Researcher: The target is the alkylphosphonate utilization operon protein PhnA: MWSGDDAVQVVVYRLLSKLAMQDQLDMMYLEEETREWAEAGLVLVEIVRDSNGNILEEGDAVSIIKDLPVKGAGFTAKQGTTVKNIRMVLDDATHIQGRVNGTMIFLKTDFLKKL

The starting antibody Fv is: VH: QVQLVQSGAEVKKPGSSVKVSCKASGGSISNYTISWVRQAPGQGLEWMGWILLLLGITNYAQKFQGRVIITADESSNTAYMELNSLKSEDTAVYYCAKDIIEIERGDDYSGPTAFDIWGQGTMVTVSS VL: DIVLTQTPLSLPVSLGDQASISCRSSQSFEEDDDGDILHWYLQKPGQSPKLLIYKVSNRASGVPDRFSGSGSGTDFTLKISRVEAEDLGVYFCSQIDGDMSITFGAGTKLELK

Predicted complex (target, then binder):
């Protein structure tokens, strides 16, 4: 039966890994089994952030902070446009998925502002 | 100049699966949307789905959702289309095609434009 | 989904004729920056499709200037000013919808009388 201390160590290990705090990770002392447990749950989930560093999540609304030419369909997403109900892009934290004027777009987060 | 070369013809039984390959040369498959389009004998073109490997995104035609899996492998520069639970009406020539637009990680993107390079086609025959 | 209706389905011609092929979309795009989005492909017998015209009126590389595209809204036209033997085959229009799904028209067969 695993102790509560082992579970706390796993949570702390995963949080430090997610925050890329290698010095603090290197100072942790985990038994081999506990380290294996902690690492088995690691998903390299990059945090998606807007232009100001605010965290973006599924279903958020954003505004476009400057005119953005969009490849493919070839239109410009205008500054000030609101994009509601955004979706995360599975393997790319630099983009979100949203709809502008009925058209699905993958937008870089650098020019978005969380609303 | 990009070229697309597909795997050879296949004969399959109903209920089985087929996986067609599409190998690119003259450019990286990661930076282009690769679409799969089929054509039954004497019929028109039917879009099945596309992949843009660079951004890790796929889109499937509703008709094929749940039966088709489109993948790509950067190291072999090859795209794949797998169609499961084959029926006689799946007898067709299967094409891969490359979008005209090259995508980079810094781009905003709204899907493919037009397909300028097509593979030679792969005949898949589904017969009892 | 978009429905693309091509007319005629078969177009018999003589060499040197002018030919005109219509494609009507069930959907109109409202984007003004880059214009309407519709593409044309030619498939010759026994060959893969080849891109002729993209974004209504832009000729793909190597396409002769006897091919021209026009249209807006829901109505689009491909014209061939003087049909040559190499122009025979099936012409398809194509469009992408707002969900990034692709539709082809049923095709127009350009063939000799």
């Amino acid at each position: 039966m695993w102790s509560g201390d082992d579970a706390v160590q796993v949570v702390v290990y995963r949080l430090l890994s997610k925050l890329a705090m290698q010095d603090q990770l290197d100072m942790m002392y985990l038994e081999e089994e506990t380290r294996e447990w902690a690492e088995a749950g690691l998903v390299l989930v990059e945090i998606v952030r807007d232009s100001n560093g605010n965290i973006l999540e599924e279903g958020d609304a954003v505004s476009i902070i400057k005119d953005l030419p969009v490849k493919g369909a070839g239109f410009t997403a205008k500054q000030g446009t609101t994009v509601k109900n955004i979706r995360m892009v599975l393997d790319d934290a630099t983009h979100i998925q949203g709809r502008v004027n009925g058209t699905m777009i993958f937008l870089k987060t650098d020019f978005l502002k969380k609303l | 100049q990009v070229q697309l070369v597909q795997s050879g013809a296949e004969v399959k039984k109903p209920g089985s699966s087929v996986k067609v390959s599409c190998k690119a040369s003259g450019g990286s498959i990661s930076n282009y949307t690769i679409s799969w389009v089929r054509q039954a004998p004497g019929q028109g073109l039917e879009w099945m789905g596309w992949i843009l490997l660079l951004l890790g995104i796929t889109n499937y035609a509703q008709k094929f959702q749940g039966r088709v899996i489109i993948t790509a492998d950067e190291s072999s520069n090859t795209a794949y289309m797998e169609l499961n639970s084959l029926k006689s009406e799946d007898t067709a020539v299967y094409y891969c095609a490359k979008d005209i637009i090259e995508i980079e990680r810094g781009d905003d993107y709204s899907g493919p434009t037009a397909f300028d390079i097509w593979g030679q086609g792969t005949m898949v025959t589904v017969s009892s | 989904d978009i429905v693309l209706t091509q007319t005629p389905l078969s177009l018999p011609v003589s060499l040197g004729d002018q030919a005109s092929i219509s494609c009507r979309s069930s959907q109109s795009f409202e984007e003004d920056d880059d214009g309407d989005i519709l593409h044309w492909y030619l498939q010759k017998p026994g060959q893969s499709p080849k891109l002729l015209i993209y974004k209504v009126s832009n000729r793909a590389s190597g396409v002769p200037d006897r091919f021209s595209g026009s249209g807006s809204g829901t109505d689009f036209t491909l014209k061939i000013s003087r049909v040559e033997a190499e122009d025979l085959g099936v012409y398809f229009c194509s469009q992408i919808d707002g969900d990034m799904s692709i539709t082809f028209g049923a095709g127009t067969k350009l063939e000799l009388k």

Modeller: All the structures and binding outcomes here are computed predictions, and none is a measurement.

Researcher: The first replacement is H:Arg105 to Glu, numbering sequentially along each chain, with H: for heavy, L: for light and no prefix for the target. The arginine only grazes His95 and Lys108. I only have budget for variants that improve binding. Does this one qualify?

Modeller: It doesn't; predicted binding goes down. The glutamate grazes the same residues, so the contacts don't explain the drop. A negative charge near Lys108 might look attractive, but no salt bridge appears. The starting design remains the running best.

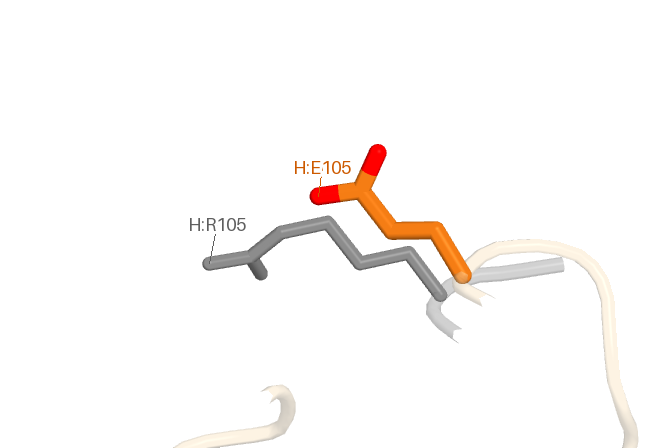
H:Arg105 to Glu, with the old side chain gray and the new one orange; target residues, blue in other close-ups, are too distant to be drawn. Dashes in these pictures mark polar contacts in a single prediction; a bond that most other predictions lack is treated as absent in the text.

Researcher: H:Asp107, in CDR-H3, lies against Lys71 and forms a salt bridge with it, while its backbone hydrogen-bonds to His95. Does H:Asp107 to Gln weaken binding?

Modeller: Yes, it does, and the predicted loss is large. The variant cannot be placed reliably on the target, so its contacts are unknown. Glutamine is longer and neutral, which suggests that the charge pairing with Lys71 matters. The aspartate stays.

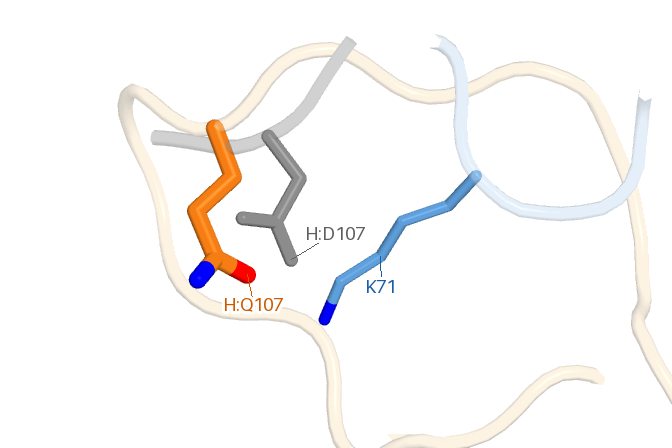
H:Asp107 to Gln, with the target's Lys71.

Researcher: H:Ile57, in CDR-H2, rests against Phe106. Where does the H:Ile57 to Leu variant stand relative to the running best?

Modeller: Far behind it in predicted binding, with no trustworthy bound arrangement to inspect. Leucine is just as large and similarly hydrophobic, but it branches one carbon farther from the backbone. I infer that shape matters beside Phe106, and that a greasy side chain alone is not enough. Isoleucine is kept.

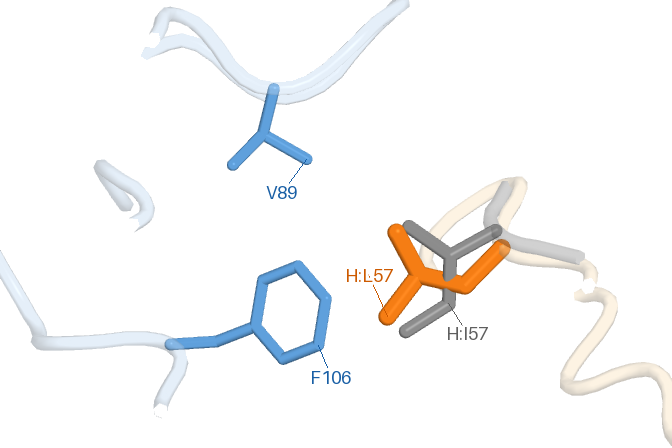
H:Ile57 to Leu, with the target's Val89 and Phe106.

Researcher: Back to H:Asp107, the salt-bridge partner of Lys71. Does H:Asp107 to Leu strengthen the binder's hold on the target?

Modeller: No, modelled binding gets much weaker, and the binder's placement is uncertain. Leucine could in principle lie along the lysine's hydrocarbon stem, but it cannot pair with the charged tip. Since a polar and a nonpolar neutral residue both fare badly, the negative charge is probably what counts. Aspartate stays.

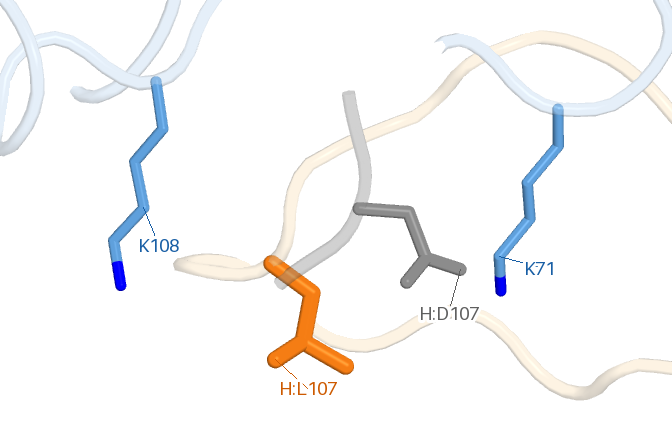
H:Asp107 to Leu, with the target's Lys71 and Lys108.

Researcher: H:Gly111, in CDR-H3, makes only faint contact with Lys71, Gly72 and Ala73. Does H:Gly111 to Asn earn a place in my budget?

Modeller: It doesn't; computed binding goes down. The asparagine packs against Phe106, and the interface shifts. H:Leu55 gains contact with Asp92, H:Ile57 with Val89 and H:Ile101 with Gly72. However, H:Ile103 leaves Lys71, H:Asp108 leaves Val70, and H:Ser110 loses its side-chain hydrogen bond to the Lys71 backbone. Glycine may let the loop settle around Lys71 in a way that is worth more than the new contacts. It is retained.

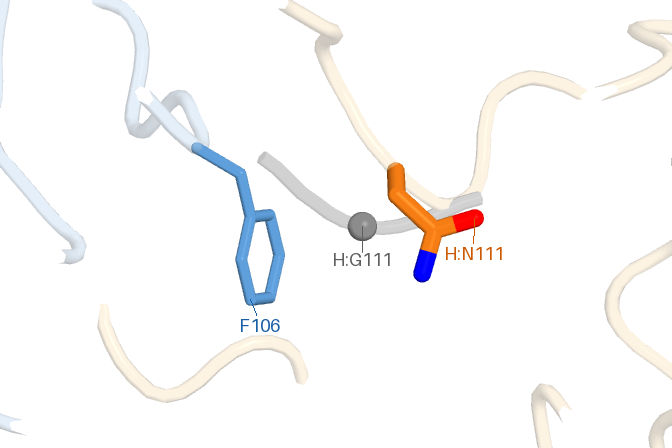
H:Gly111 to Asn, with the old binder laid onto the new pose and the target's Phe106 drawn.

Researcher: On the light chain, L:Glu31 in CDR-L1 lies against Phe75. Does L:Glu31 to Phe weaken binding?

Modeller: No, it is predicted to strengthen it. The new ring contacts the same Phe75. An aromatic side chain is probably a better neighbour for that nonpolar surface than a carboxylate, which is costly to shield from water. L:Phe31 is carried forward in the running best.

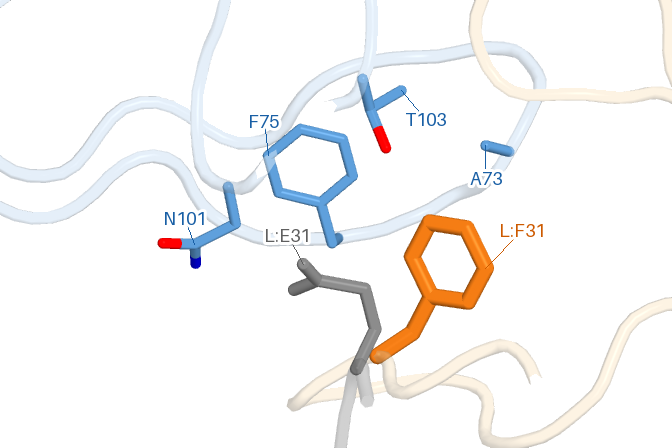
L:Glu31 to Phe, with the target's Ala73, Phe75, Asn101 and Thr103.

Researcher: H:Tyr109, in CDR-H3, packs against Phe106, and their backbones hydrogen-bond. Would you tell me where the H:Tyr109 to Phe variant stands against the running best?

Modeller: About level with it in predicted binding. Phenylalanine preserves the packing and the backbone bond, while H:Ile57 picks up Val89 and L:Phe31 picks up Thr103. The hydroxyl seems to contribute little in this setting. With no clear gain, the running best keeps tyrosine.

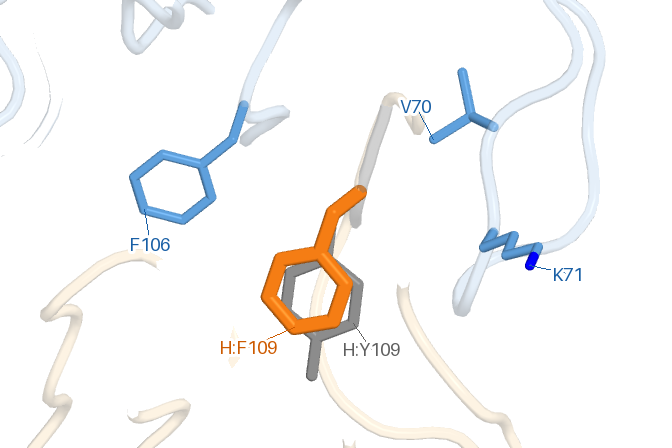
H:Tyr109 to Phe, with the target's Val70, Lys71 and Phe106.

Researcher: L:Gly98, in CDR-L3, uses its backbone to hydrogen-bond with Arg99 and with the backbone of Met104. Does L:Gly98 to Arg strengthen the hold?

Modeller: No, binding is predicted to get far weaker. The arginine keeps the Met104 bond, lies against Gly102 and Thr103, and hydrogen-bonds to Thr103. But the backbone bond to Arg99 disappears, as does the salt bridge from L:Asp99 to Arg99. A bulky positive residue probably crowds or repels the target's own arginine. Glycine stays.

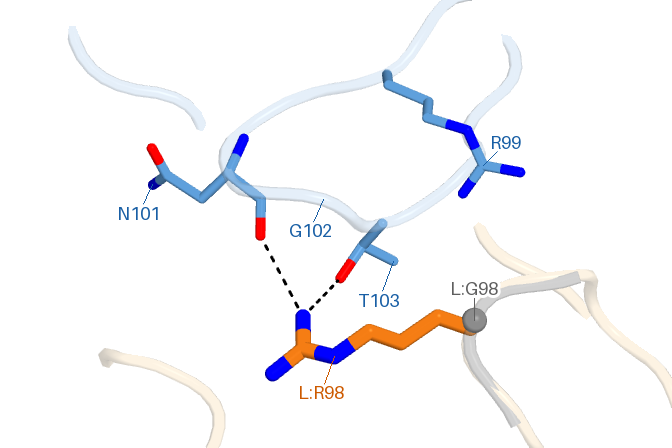
L:Gly98 to Arg, with the target's Arg99, Asn101, Gly102 and Thr103.

Researcher: H:Asp108, in CDR-H3, sits against Leu68, Val70 and Leu107. It pairs backbone to backbone with Lys71 and hydrogen-bonds to the backbone of Lys108. With a budget only for improvements, does H:Asp108 to Asn qualify?

Modeller: It qualifies; predicted binding goes up. Asparagine keeps those contacts and adds a hydrogen bond to the Pro69 backbone, although L:Asp33 stops packing against Thr76. A neutral amide is probably easier to bury among hydrophobic residues, and unlike a carboxylate it can donate a hydrogen bond to a backbone carbonyl. H:Asn108 joins L:Phe31 in the running best.

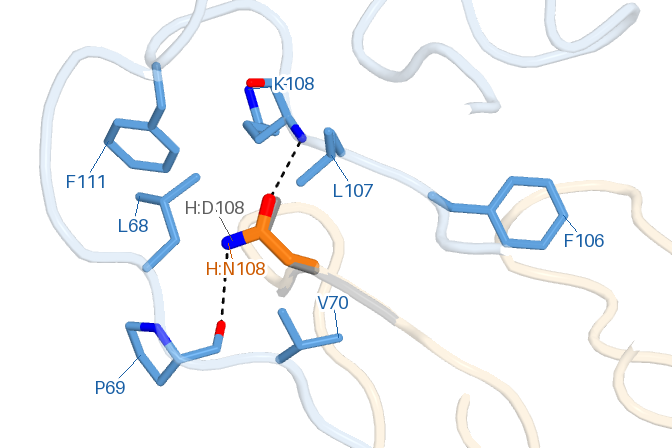
H:Asp108 to Asn, with target residues including Leu68, Pro69, Val70, Leu107 and Lys108.

Researcher: H:Glu102, in the same loop, hydrogen-bonds to Lys71 through its own backbone. Does H:Glu102 to Thr weaken binding?

Modeller: No, modelled binding looks unaffected. Threonine makes the same bond, and a contact made by the main chain plausibly depends little on which of these side chains is attached. The running best keeps glutamate.

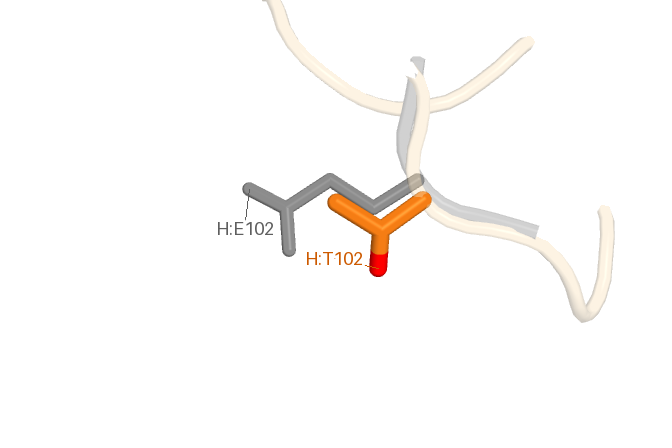
H:Glu102 to Thr, with no target residue near enough to be drawn.

Researcher: Its neighbour H:Ile103 leans on Lys71. Where does the H:Ile103 to Trp variant stand relative to the running best?

Modeller: Behind it in predicted binding. Tryptophan still touches Lys71 and also reaches Gly72, so the contacts alone don't account for the loss. The large, rigid ring may fit less comfortably beside the lysine. Isoleucine stays.

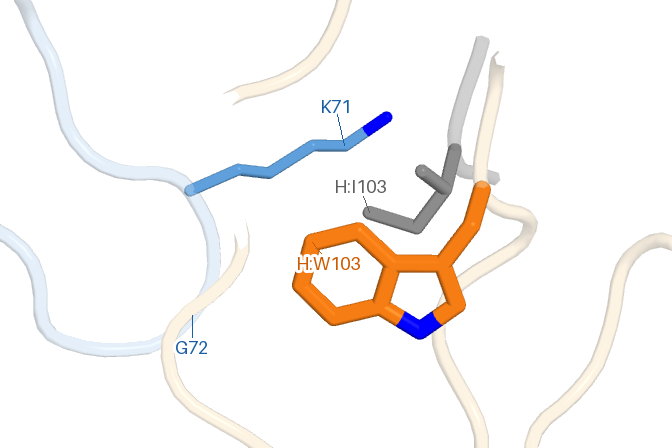
H:Ile103 to Trp, with the target's Lys71 and Gly72.

Researcher: In the running best, L:Asp33 of CDR-L1 rests against Phe75. Does L:Asp33 to Glu strengthen the binder's grip?

Modeller: No, computed binding stays roughly where it was. The longer side chain hydrogen-bonds to Thr76 and gives up the Phe75 contact. That looks like an even trade with the charge unchanged, and the replacement is not carried forward.

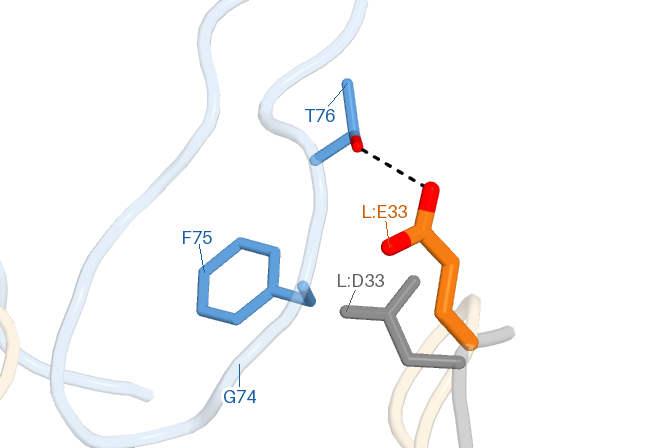
L:Asp33 to Glu, with the target's Gly74, Phe75 and Thr76.

Researcher: H:Tyr109 to Phe comes up again, now beside H:Asn108. The tyrosine still has its packing and backbone bond with Phe106. Does this variant qualify for my budget?

Modeller: It does; predicted binding goes up. Phenylalanine keeps the Phe106 interactions and now also packs against Lys71 and His95. The only sequence difference from the earlier attempt is H:Asn108, which may let the ring settle closer once its hydroxyl is gone. A replacement's value can depend on its neighbours. H:Phe109 enters the running best.

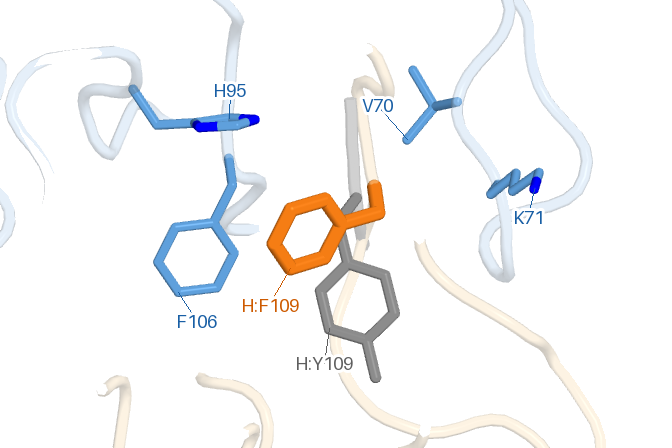
H:Tyr109 to Phe, with the target's Val70, Lys71, His95 and Phe106.

Researcher: H:Ile57 now touches Val89 as well as Phe106. Does H:Ile57 to Val weaken binding?

Modeller: No, predicted binding looks about the same. The shorter valine loses Val89 but keeps Phe106. Like isoleucine, it branches at the beta carbon, which may explain why it is tolerated where leucine is not, though the leucine variant has a different background. Isoleucine remains.

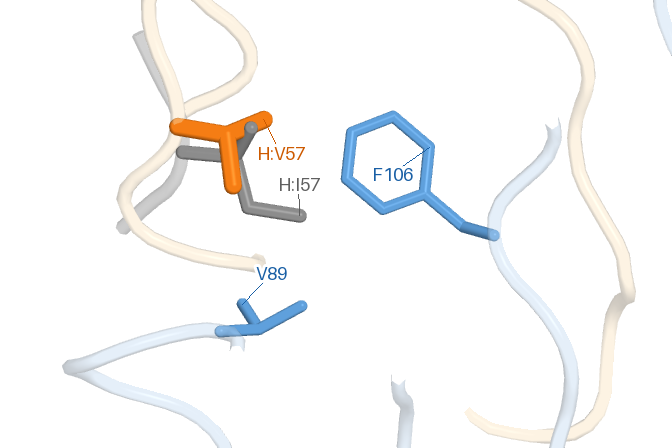
H:Ile57 to Val, with the target's Val89 and Phe106.

Researcher: H:Thr113, in CDR-H3, now only brushes Gly72. Where does the H:Thr113 to Gln variant stand against the running best?

Modeller: Level with it in modelled binding. Glutamine also just brushes Gly72, so its extra length apparently finds no useful partner. Threonine is kept.

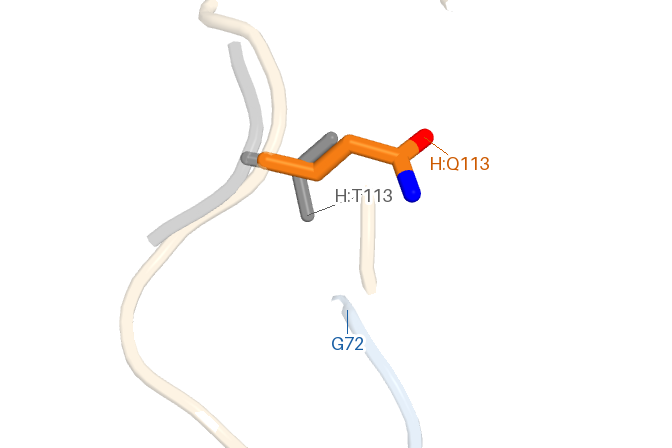
H:Thr113 to Gln, with the target's Gly72.

Researcher: Which design is best overall?

Modeller: The one combining L:Glu31 to Phe, H:Asp108 to Asn and H:Tyr109 to Phe: VH: QVQLVQSGAEVKKPGSSVKVSCKASGGSISNYTISWVRQAPGQGLEWMGWILLLLGITNYAQKFQGRVIITADESSNTAYMELNSLKSEDTAVYYCAKDIIEIERGDNFSGPTAFDIWGQGTMVTVSS VL: DIVLTQTPLSLPVSLGDQASISCRSSQSFEFDDDGDILHWYLQKPGQSPKLLIYKVSNRASGVPDRFSGSGSGTDFTLKISRVEAEDLGVYFCSQIDGDMSITFGAGTKLELK

It is predicted to bind far better than the start, with a confidently modelled interface. That final structure shows neither the L:Phe31 contact with Phe75 nor the H:Asn108 bond to Pro69, so explanations resting on them are tentative.

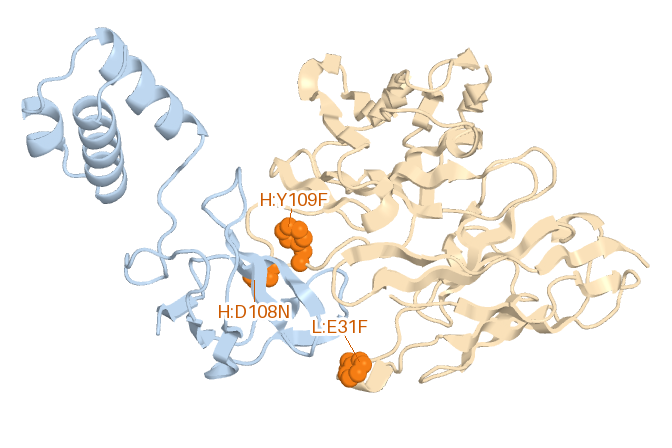
The whole final complex, with the target pale blue, the binder pale orange and the side chains that differ from the start as orange spheres.

Researcher: What does this target want from a binder?

Modeller: The predictions favor a CDR-H3 fitted closely around Lys71, with a negative charge at H:Asp107, aliphatic packing from H:Ile101 and H:Ile103, and hydrogen bonds from H:Ser110. They prefer a neutral amide at H:108, beside Leu68 and Leu107, together with phenylalanine at H:109. Around Phe106 they favor hydrophobic partners: that ring, H:Trp50, L:Met100 and a beta-branched residue at H:57. On the light chain, they favor phenylalanine at L:31 and keeping L:Gly98 and L:Asp99 engaged with Arg99.

They argue against neutralizing H:Asp107, enlarging H:Gly111 or L:Gly98, and placing leucine at H:57, tryptophan at H:103 or glutamate at H:105. The polar replacements at H:102, H:113 and L:33 make little predicted difference. New contacts are not expected to help when they cost the hold on Lys71 or Arg99.